Designing a nanobody against a RelE/ParE family toxin

The target, a type II toxin-antitoxin RelE/ParE family toxin from Streptomycetaceae: MSRYRITYSHRAETGLASLAPGVRTQVESQIARSVGNDPYGHGSAPVGKDKDLRDATIGRFVIIRYKITSNALVVTVLRAVAPW

The starting nanobody: QVQLQESGGGLVQAGGSLRLSCAASGNFDDIILMGWYRQAPGKERELVASIFSDGFANYADSVKGRFTISRDNAKNTVYLQMNSLKPEDTAVYYCAAIDIDSVSGLGVGESDWTYWGQGTQVTVSS

Predicted structure:
């Protein structure tokens, strides 16, 4: 059980649907273990001036953009993109 | 919109070093990936190095250990440090970027590069 509950926006789910089902499962599992336990961690970077809006690379090839709602212990994945 | 401007190209002897810069202007926050392509005469354009907005970098096998890509978010600039240059590295080097909003969310290839610079020539003499 991760410290933060992970939720996915419609656009993020659309992005993940582009992955093979086994790969998608691995990506979602990695998000839960990494971002879900340390969403501000060194493997992520803030977007602009918003420390709670972050980018992180998952599995060397997927980048996610997510929003942290720390008072609710929720991470919302807004986008998931695999550029190549 | 984002504009990309390369600099730092030139003529250098084999074994030497060059540092390319790619300055981005405009809405940089939406750029999730920047990279360097190169195209030698008579060859297809190839991705040399790329860097995600979180700093994770990737390299073509032909340049691993010799080239380093980095980014300075305060300056909206991406760099390509090229060491131990070989005549085979001679090419026009193009900076390119992918906007998060330009990707369909289906996971796409090289054709999704949204912005391109004009290119800078690198010539490595033997």
């Amino acid at each position: 059980m991760s410290r933060y509950r992970i939720t996915y926006s419609h656009r993020a789910e659309t992005g993940l649907a582009s992955l093979a089902p086994g790969v998608r499962t691995q990506v979602e599992s990695q998000i839960a273990r990494s971002v879900g336990n340390d969403p501000y961690g060194h493997g992520s970077a803030p977007v602009g001036k918003d420390k709670d809006l972050r980018d992180a690379t998952i599995g060397r090839f997927v980048i996610i953009r997510y929003k942290i709602t720390s008072n609710a212990l929720v991470v919302t994945v807004l986008r998931a993109v695999a550029p190549w | 919109q984002v504009q990309l401007q390369e600099s730092g190209g030139g003529l250098v002897q084999a074994g030497g070093s060059l540092r390319l810069s790619c300055a981005a202007s405009g809405n940089f926050d939406d750029i999730i990936l920047m990279g360097w392509y190169r195209q030698a005469p008579g060859k297809e354009r190839e991705l040399v190095a790329s860097i995600f907005s979180d700093g994770f970098a990737n390299y073509a096998d032909s340049v691993k250990g010799r080239f380093t890509i980095s980014r300075d978010n305060a300056k909206n600039t991406v760099y390509l440090q090229m060491n131990s240059l070989k005549p085979e590295d001679t090419a026009v080097y193009y900076c390119a970027a992918i906007d998060i909003d330009s990707v369909s969310g289906l996971g796409v290839g090289e054709s999704d590069w949204t912005y391109w610079g004009q290119g800078t020539q690198v010539t490595v003499s033997s």

The site covers a strand surface that includes the target's Asp55, Thr57, Ile63, Arg65, Arg79 and Val81, a helix carrying Arg11, Gly15 and Ser18, and the tail from Ala82 to Trp84. Numbering is sequential along each chain, with no antibody scheme applied.

Every structure and outcome here is a model's prediction, and none is a laboratory measurement. Each candidate is built from, and compared with, the best design so far, called the incumbent. Replacements are always in the nanobody.

1. Asp54 to Thr changes a CDR2 residue that rests on the target's Ala56 and hydrogen-bonds to Thr57. The candidate ranks higher and becomes the incumbent. Thr54 keeps a bond to Thr57 and packs against Asp55 and Ala56. Removing a negative charge beside the target's Asp55 probably helps.

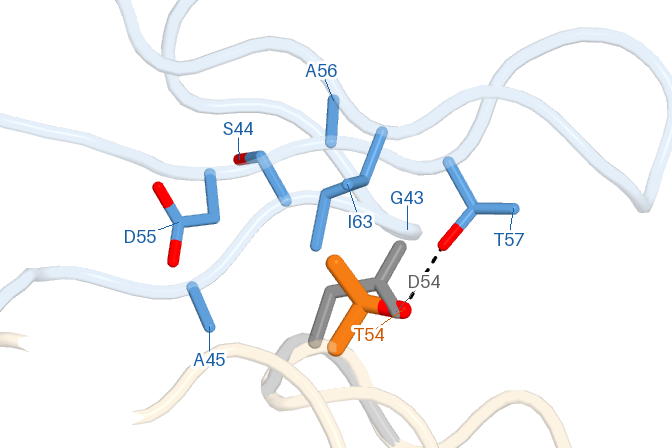
Asp54 to Thr near Asp55, Ala56 and Thr57, with the old side chain gray, the new one orange and target residues blue. Here and below, any dashes link polar atoms that lie close in one sampled model; the text counts only contacts that most of the models share.

2. Next door, Ser53 to Thr alters a hydrogen-bond partner of the target's Asp55. This is predicted to be harmful. The bond survives, but the nanobody's Ser50 loses the target's Trp84, so the extra methyl may nudge CDR2 out of place.

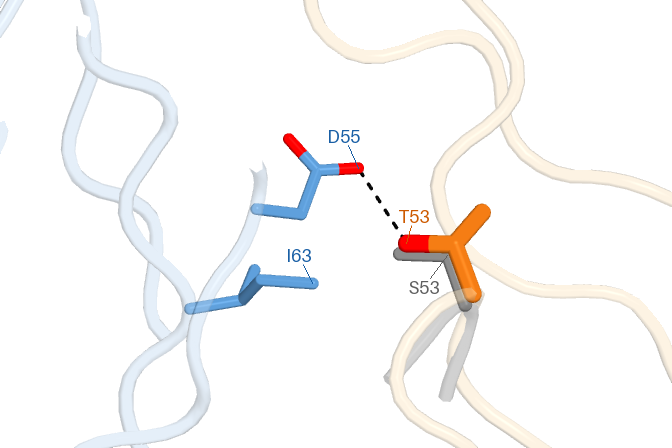
Ser53 to Thr beside the target's Asp55 and Ile63.

3. Phe56 to Gln, Gly105 to Ile and Val108 to Ile come together. Phe56 lies on the target's Thr57 and Arg60, while in CDR3 Gly105 grazes the helix and Val108 holds Pro83 and Trp84. The candidate ranks lower. Ile105 reaches Ser18, but Gln56 gives up Arg60 and Ile108 gives up Trp84. The lost packing may outweigh the gain.

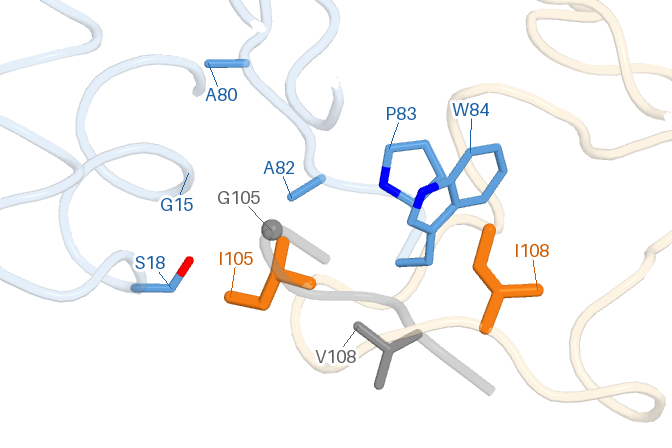
Val108 to Ile and Gly105 to Ile near the target's Ser18, Pro83 and Trp84.

4. Asp29 to Asn and Phe52 to Leu change a CDR1 residue touching the target's Val47, Gly48 and Arg65, and a CDR2 ring spanning Thr57, Ile63, Pro83 and Trp84. By the model, this pair is less likely to bind. Asn29 drops the hydrogen bond to Gly48, and the smaller Leu52 misses Thr57 and Pro83. Either could explain the result.

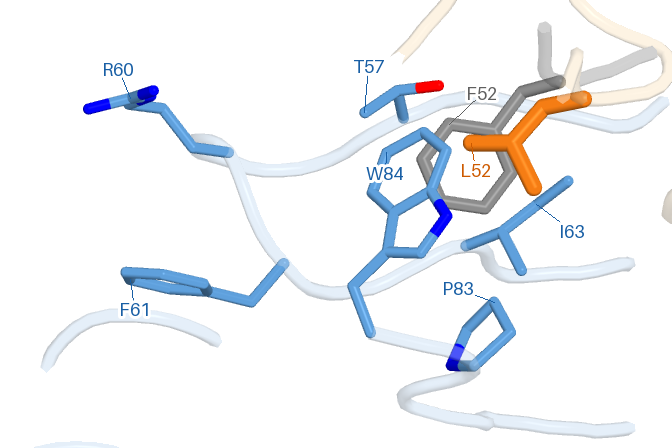
Phe52 to Leu among the target's Thr57, Ile63, Pro83 and Trp84.

5. Phe56 to Gly removes the ring from the target's Thr57 and Arg60, and Asp101 to Ser replaces a salt-bridge partner of Arg11 and Arg79. The candidate ranks worse. Gly56 has no lasting contact and Ser101 only brushes Arg79, so both packing and charge pairing are lost.

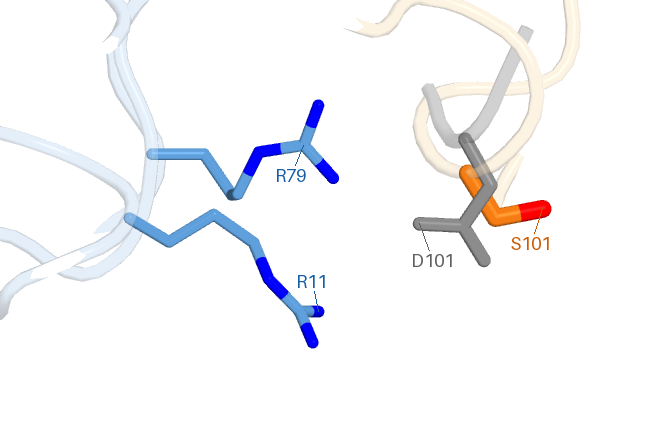
Asp101 to Ser facing the target's Arg11 and Arg79.

6. Ile32 to Tyr enlarges a CDR1 side chain resting on the target's Ile63, alongside Gly109 to Ala at a position with no regular contact. The result ranks far lower, and the model cannot place the nanobody with confidence. Tyrosine may be too bulky here, though alanine could also disturb CDR3.

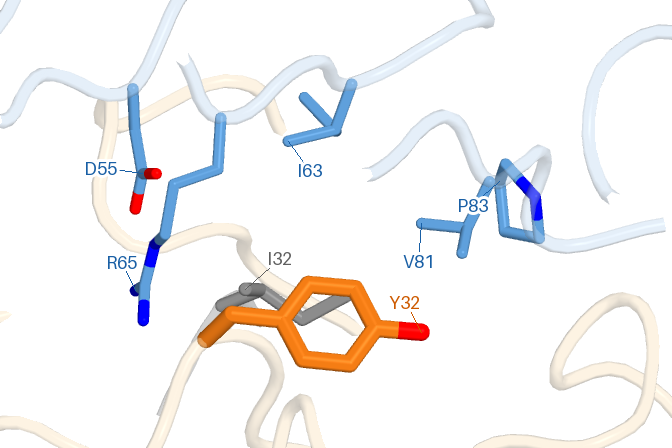
Ile32 to Tyr near the target's Asp55, Ile63, Arg65 and Val81.

7. Ile100 to Val trims a residue lying against the target's Arg65 and Arg79, and Val108 to Thr adds a hydroxyl beside Pro83 and Trp84. Together they are predicted to be harmful. Val100 keeps the same partners, while Thr108 loses Trp84. Reduced hydrophobic surface at either position is a plausible cause.

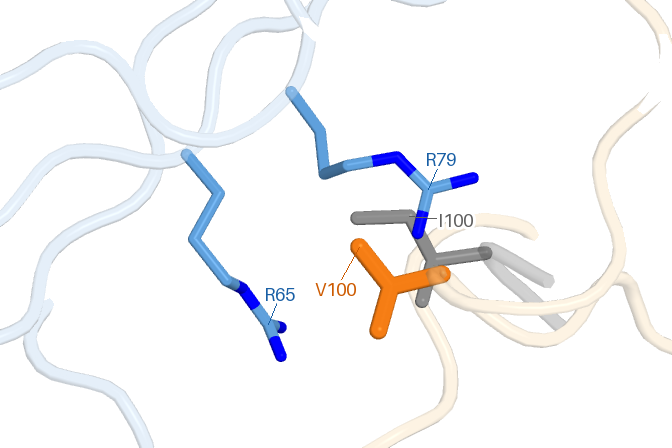
Ile100 to Val against the target's Arg65 and Arg79.

8. Phe56 to Ile and Val108 to Asn revisit the contacts with the target's Thr57 and Arg60 and with its tail. The pair is predicted to be harmless, ranking about level, and the incumbent stays. Ile56 retains Thr57, but Asn108 only skims Trp84. New contacts may compensate: the nanobody's Ile32 meets Pro83, and its Ala57 backbone bonds to Arg60.

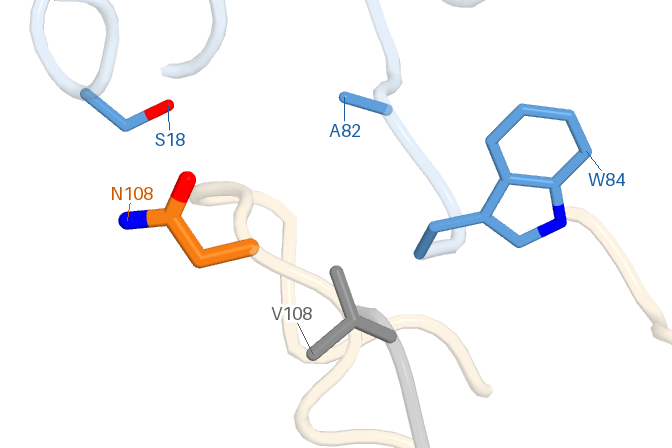
Val108 to Asn near the target's Ala82 and Trp84, with the old binder overlaid on the new pose.

9. This candidate combines Phe56 to Leu, Leu106 to Phe and Val108 to Ile. Positions 56 and 108 start with the same contacts as before, and Leu106 touches the target's Leu19. The model finds it more likely to bind, and all three carry forward. Leu56 keeps Thr57 and Arg60, Ile108 keeps only Pro83, and Phe106 spreads across Gly15, Leu19, Val81 and Ala82. The ring filling a hydrophobic space between helix and tail is an attractive explanation, but it is not tested alone.

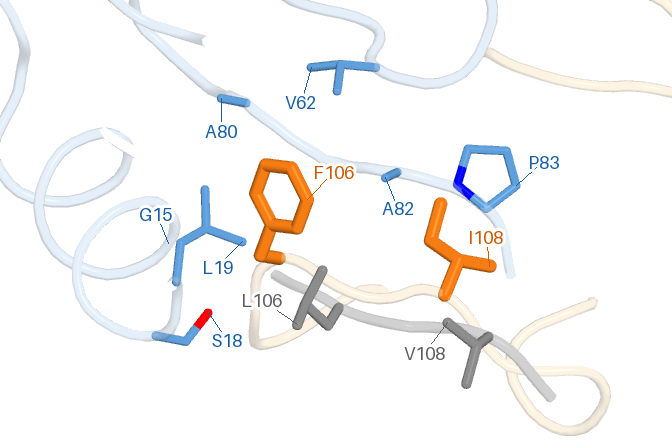
Leu106 to Phe and Val108 to Ile near the target's Gly15, Leu19, Ala82 and Pro83.

10. Ser53 to Arg puts a positive charge at the contact with the target's Asp55, and Ile100 to Glu puts a negative one at the contact with Arg65 and Arg79. The candidate ranks far worse, with no reliable binding pose. The charges look complementary on paper, but the side chains may not fit.

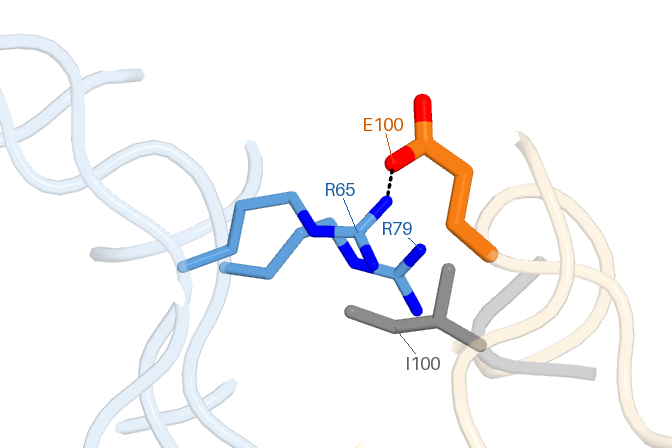
Ile100 to Glu beside the target's Arg65 and Arg79.

11. Asp29 to Asn is now paired with Ile32 to Tyr, changing residues that touch the target's Val47 and Arg65, and Ile63, respectively. The predicted harm is large, and the placement is again uncertain. Tyr32 is shared with candidate 6, while Asn29 still allowed a pose in candidate 4, which points toward the tyrosine.

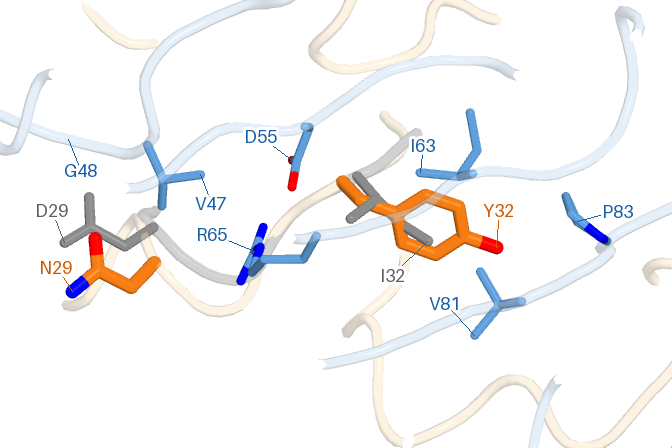
Ile32 to Tyr and Asp29 to Asn near the target's Val47, Ile63 and Arg65.

12. Ser53 to Arg is tried alone, replacing the hydroxyl that bonds to the target's Asp55. By the model, it is much less likely to bind, and no convincing pose emerges. Arginine probably lacks room here. It is enough to account for candidate 10, leaving Glu100 unjudged.

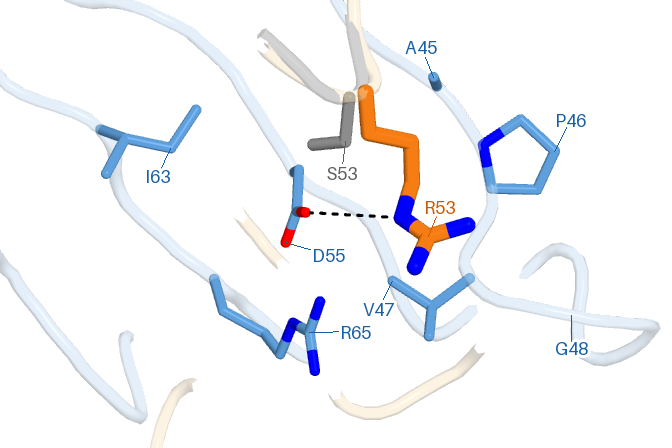
Ser53 to Arg among the target's Ala45, Val47, Asp55 and Arg65.

13. Asp30 to Glu lengthens the CDR1 acid that forms a salt bridge with the target's Arg65. It ranks lower. Glu30 keeps the charge but hardly reaches the arginine, suggesting that its length suits the spot poorly.

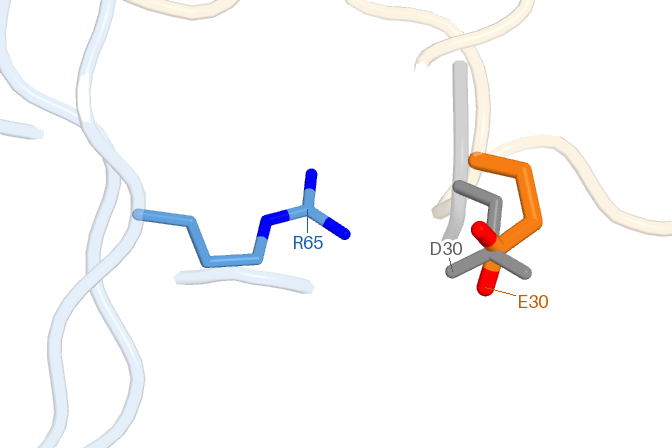
Asp30 to Glu next to the target's Arg65.

14. Asp30 to Asn neutralizes that same acid, and Gly107 to Leu adds a side chain where CDR3 brushes the target's Ala82. The pair is predicted to be helpful and joins the incumbent. Asn30 makes only slight contact with Arg65, so the salt bridge is dispensable here. Leu107 packs against Ala82 and the nanobody's Val103 backbone bonds to Arg11. A better-seated CDR3 may offset this and the packing lost at Val47 and Thr57.

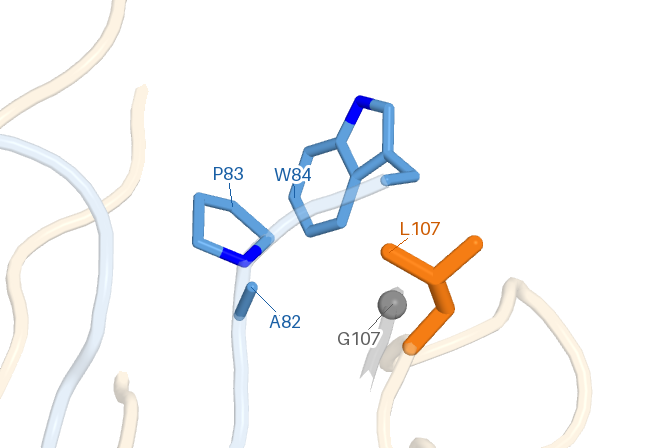
Gly107 to Leu along the target's Ala82, Pro83 and Trp84.

15. Ser53 to Gly removes the hydrogen bond to the target's Asp55, while Ile100 to Leu reshapes the side chain on Arg65 and Arg79. The candidate ranks better, and both are kept. Leu100 preserves its contacts, Gly53 lightly touches Ala45, and the nanobody's Ile31 backbone gains a bond to Arg65. Glycine may let the loops settle closer, though leucine could contribute too.

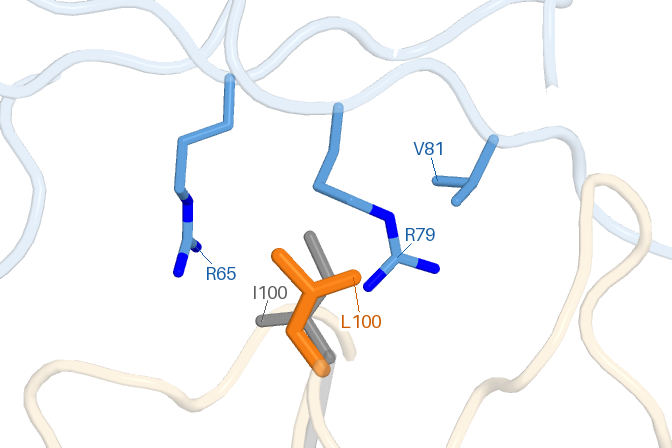
Ile100 to Leu near the target's Arg65, Arg79 and Val81.

16. Met34 to Val, Gly53 to Thr and Leu107 to Gly change, in turn, a residue without lasting target contact, one grazing the target's Ala45, and one resting on Ala82. The ranking falls a long way. Thr53 bonds to Asp55, but Gly107 scarcely touches Ala82 and the nanobody's Ile31 loses Arg65. Val34 stays clear of the target.

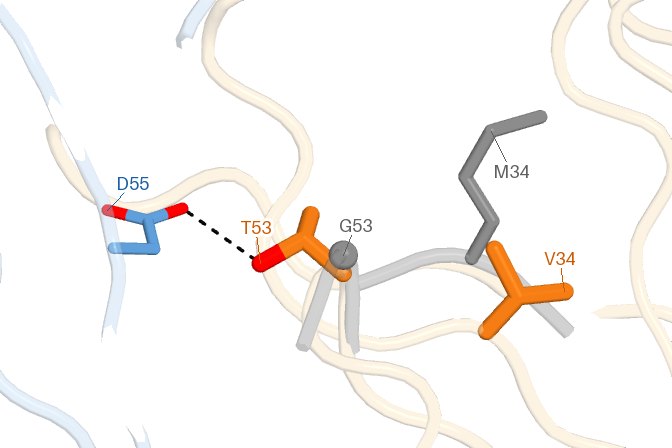
Gly53 to Thr and Met34 to Val, shown with the target's Asp55.

17. Ile32 to Val, Phe52 to Trp and Trp113 to Tyr come together. Ile32 skims the target's strands, Phe52 covers Ile63 and Pro83, and Trp113 meets Trp84. This candidate is much less likely to bind, by the model. Trp52 adds Val81, but Tyr113 leaves Trp84, and backbone bonds to Arg65 and Arg79 disappear. The larger ring may displace the loops, although no single replacement can be blamed.

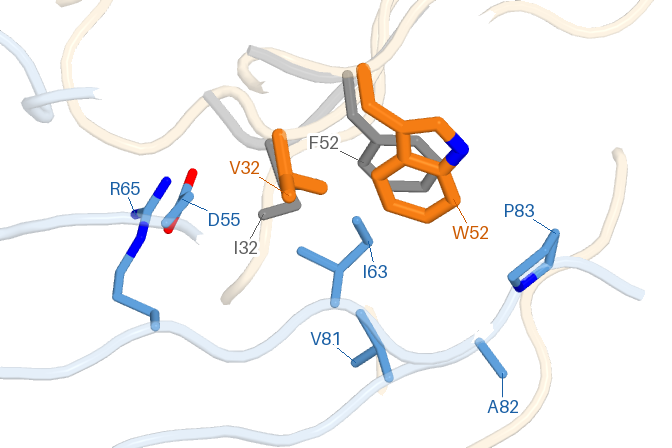
Phe52 to Trp and Ile32 to Val near the target's Ile63, Val81 and Pro83.

18. Gly53 to Thr and Leu107 to Gly, beside the target's Ala45 and Ala82, are tried with Met34 intact. The candidate ranks far lower. Thr53 again bonds to Asp55, while Ala82 packing and backbone bonds to Arg65 and Arg11 are lost. The drop in candidate 16 therefore does not require Val34. Crowding at 53, an empty space at 107, or both may be responsible.

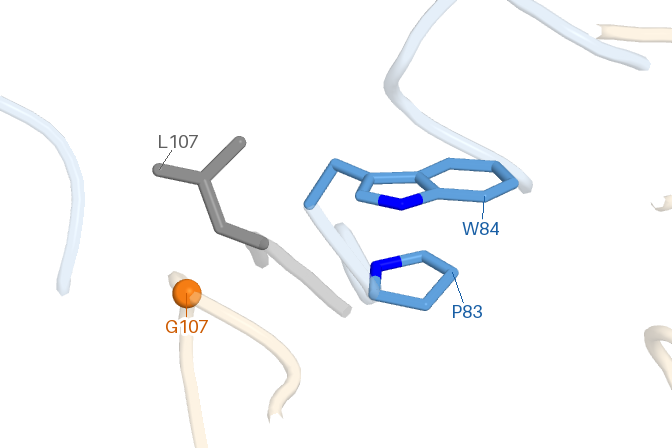
Leu107 to Gly near the target's Pro83 and Trp84, with the old binder overlaid on the new pose.

The best design is candidate 15, which ranks far above the start and has a confidently predicted interface. It carries Asn30, Gly53, Thr54, Leu56, Leu100, Phe106, Leu107 and Ile108.

Its sequence: QVQLQESGGGLVQAGGSLRLSCAASGNFDNIILMGWYRQAPGKERELVASIFGTGLANYADSVKGRFTISRDNAKNTVYLQMNSLKPEDTAVYYCAAIDLDSVSGFLIGESDWTYWGQGTQVTVSS

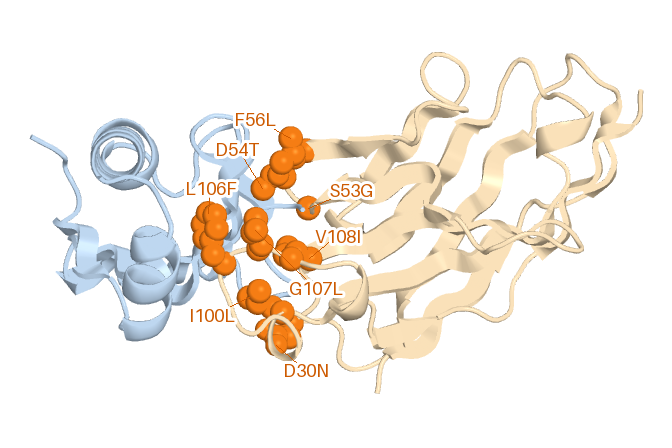
The final complex, with the target pale blue, the nanobody pale orange and side chains that differ from the start as orange spheres.

The predictions favor a hydrophobic CDR3 along the target's helix and tail: Phe106 between Leu19, Val62 and Val81, Leu107 on Ala82, and Ile108 against Val81, Ala82 and Trp84. The nanobody's Leu33, Leu47 and Trp113 also surround Trp84, while Phe52 and Leu56 cover Ile63.

The target's Arg11, Arg65 and Arg79 are met largely by backbone hydrogen bonds from CDR1 and CDR3, with Leu100 lying against the latter two and Asn30 bonding to Arg65 in the final model. Near Asp55, the predictions favor neutral Thr54 and a very small residue at 53. They argue against Thr or Arg at 53, Glu at 30 and probably Tyr at 32. With less certainty, since these were only changed in combination, they favor keeping Phe52, Asp101 and Trp113.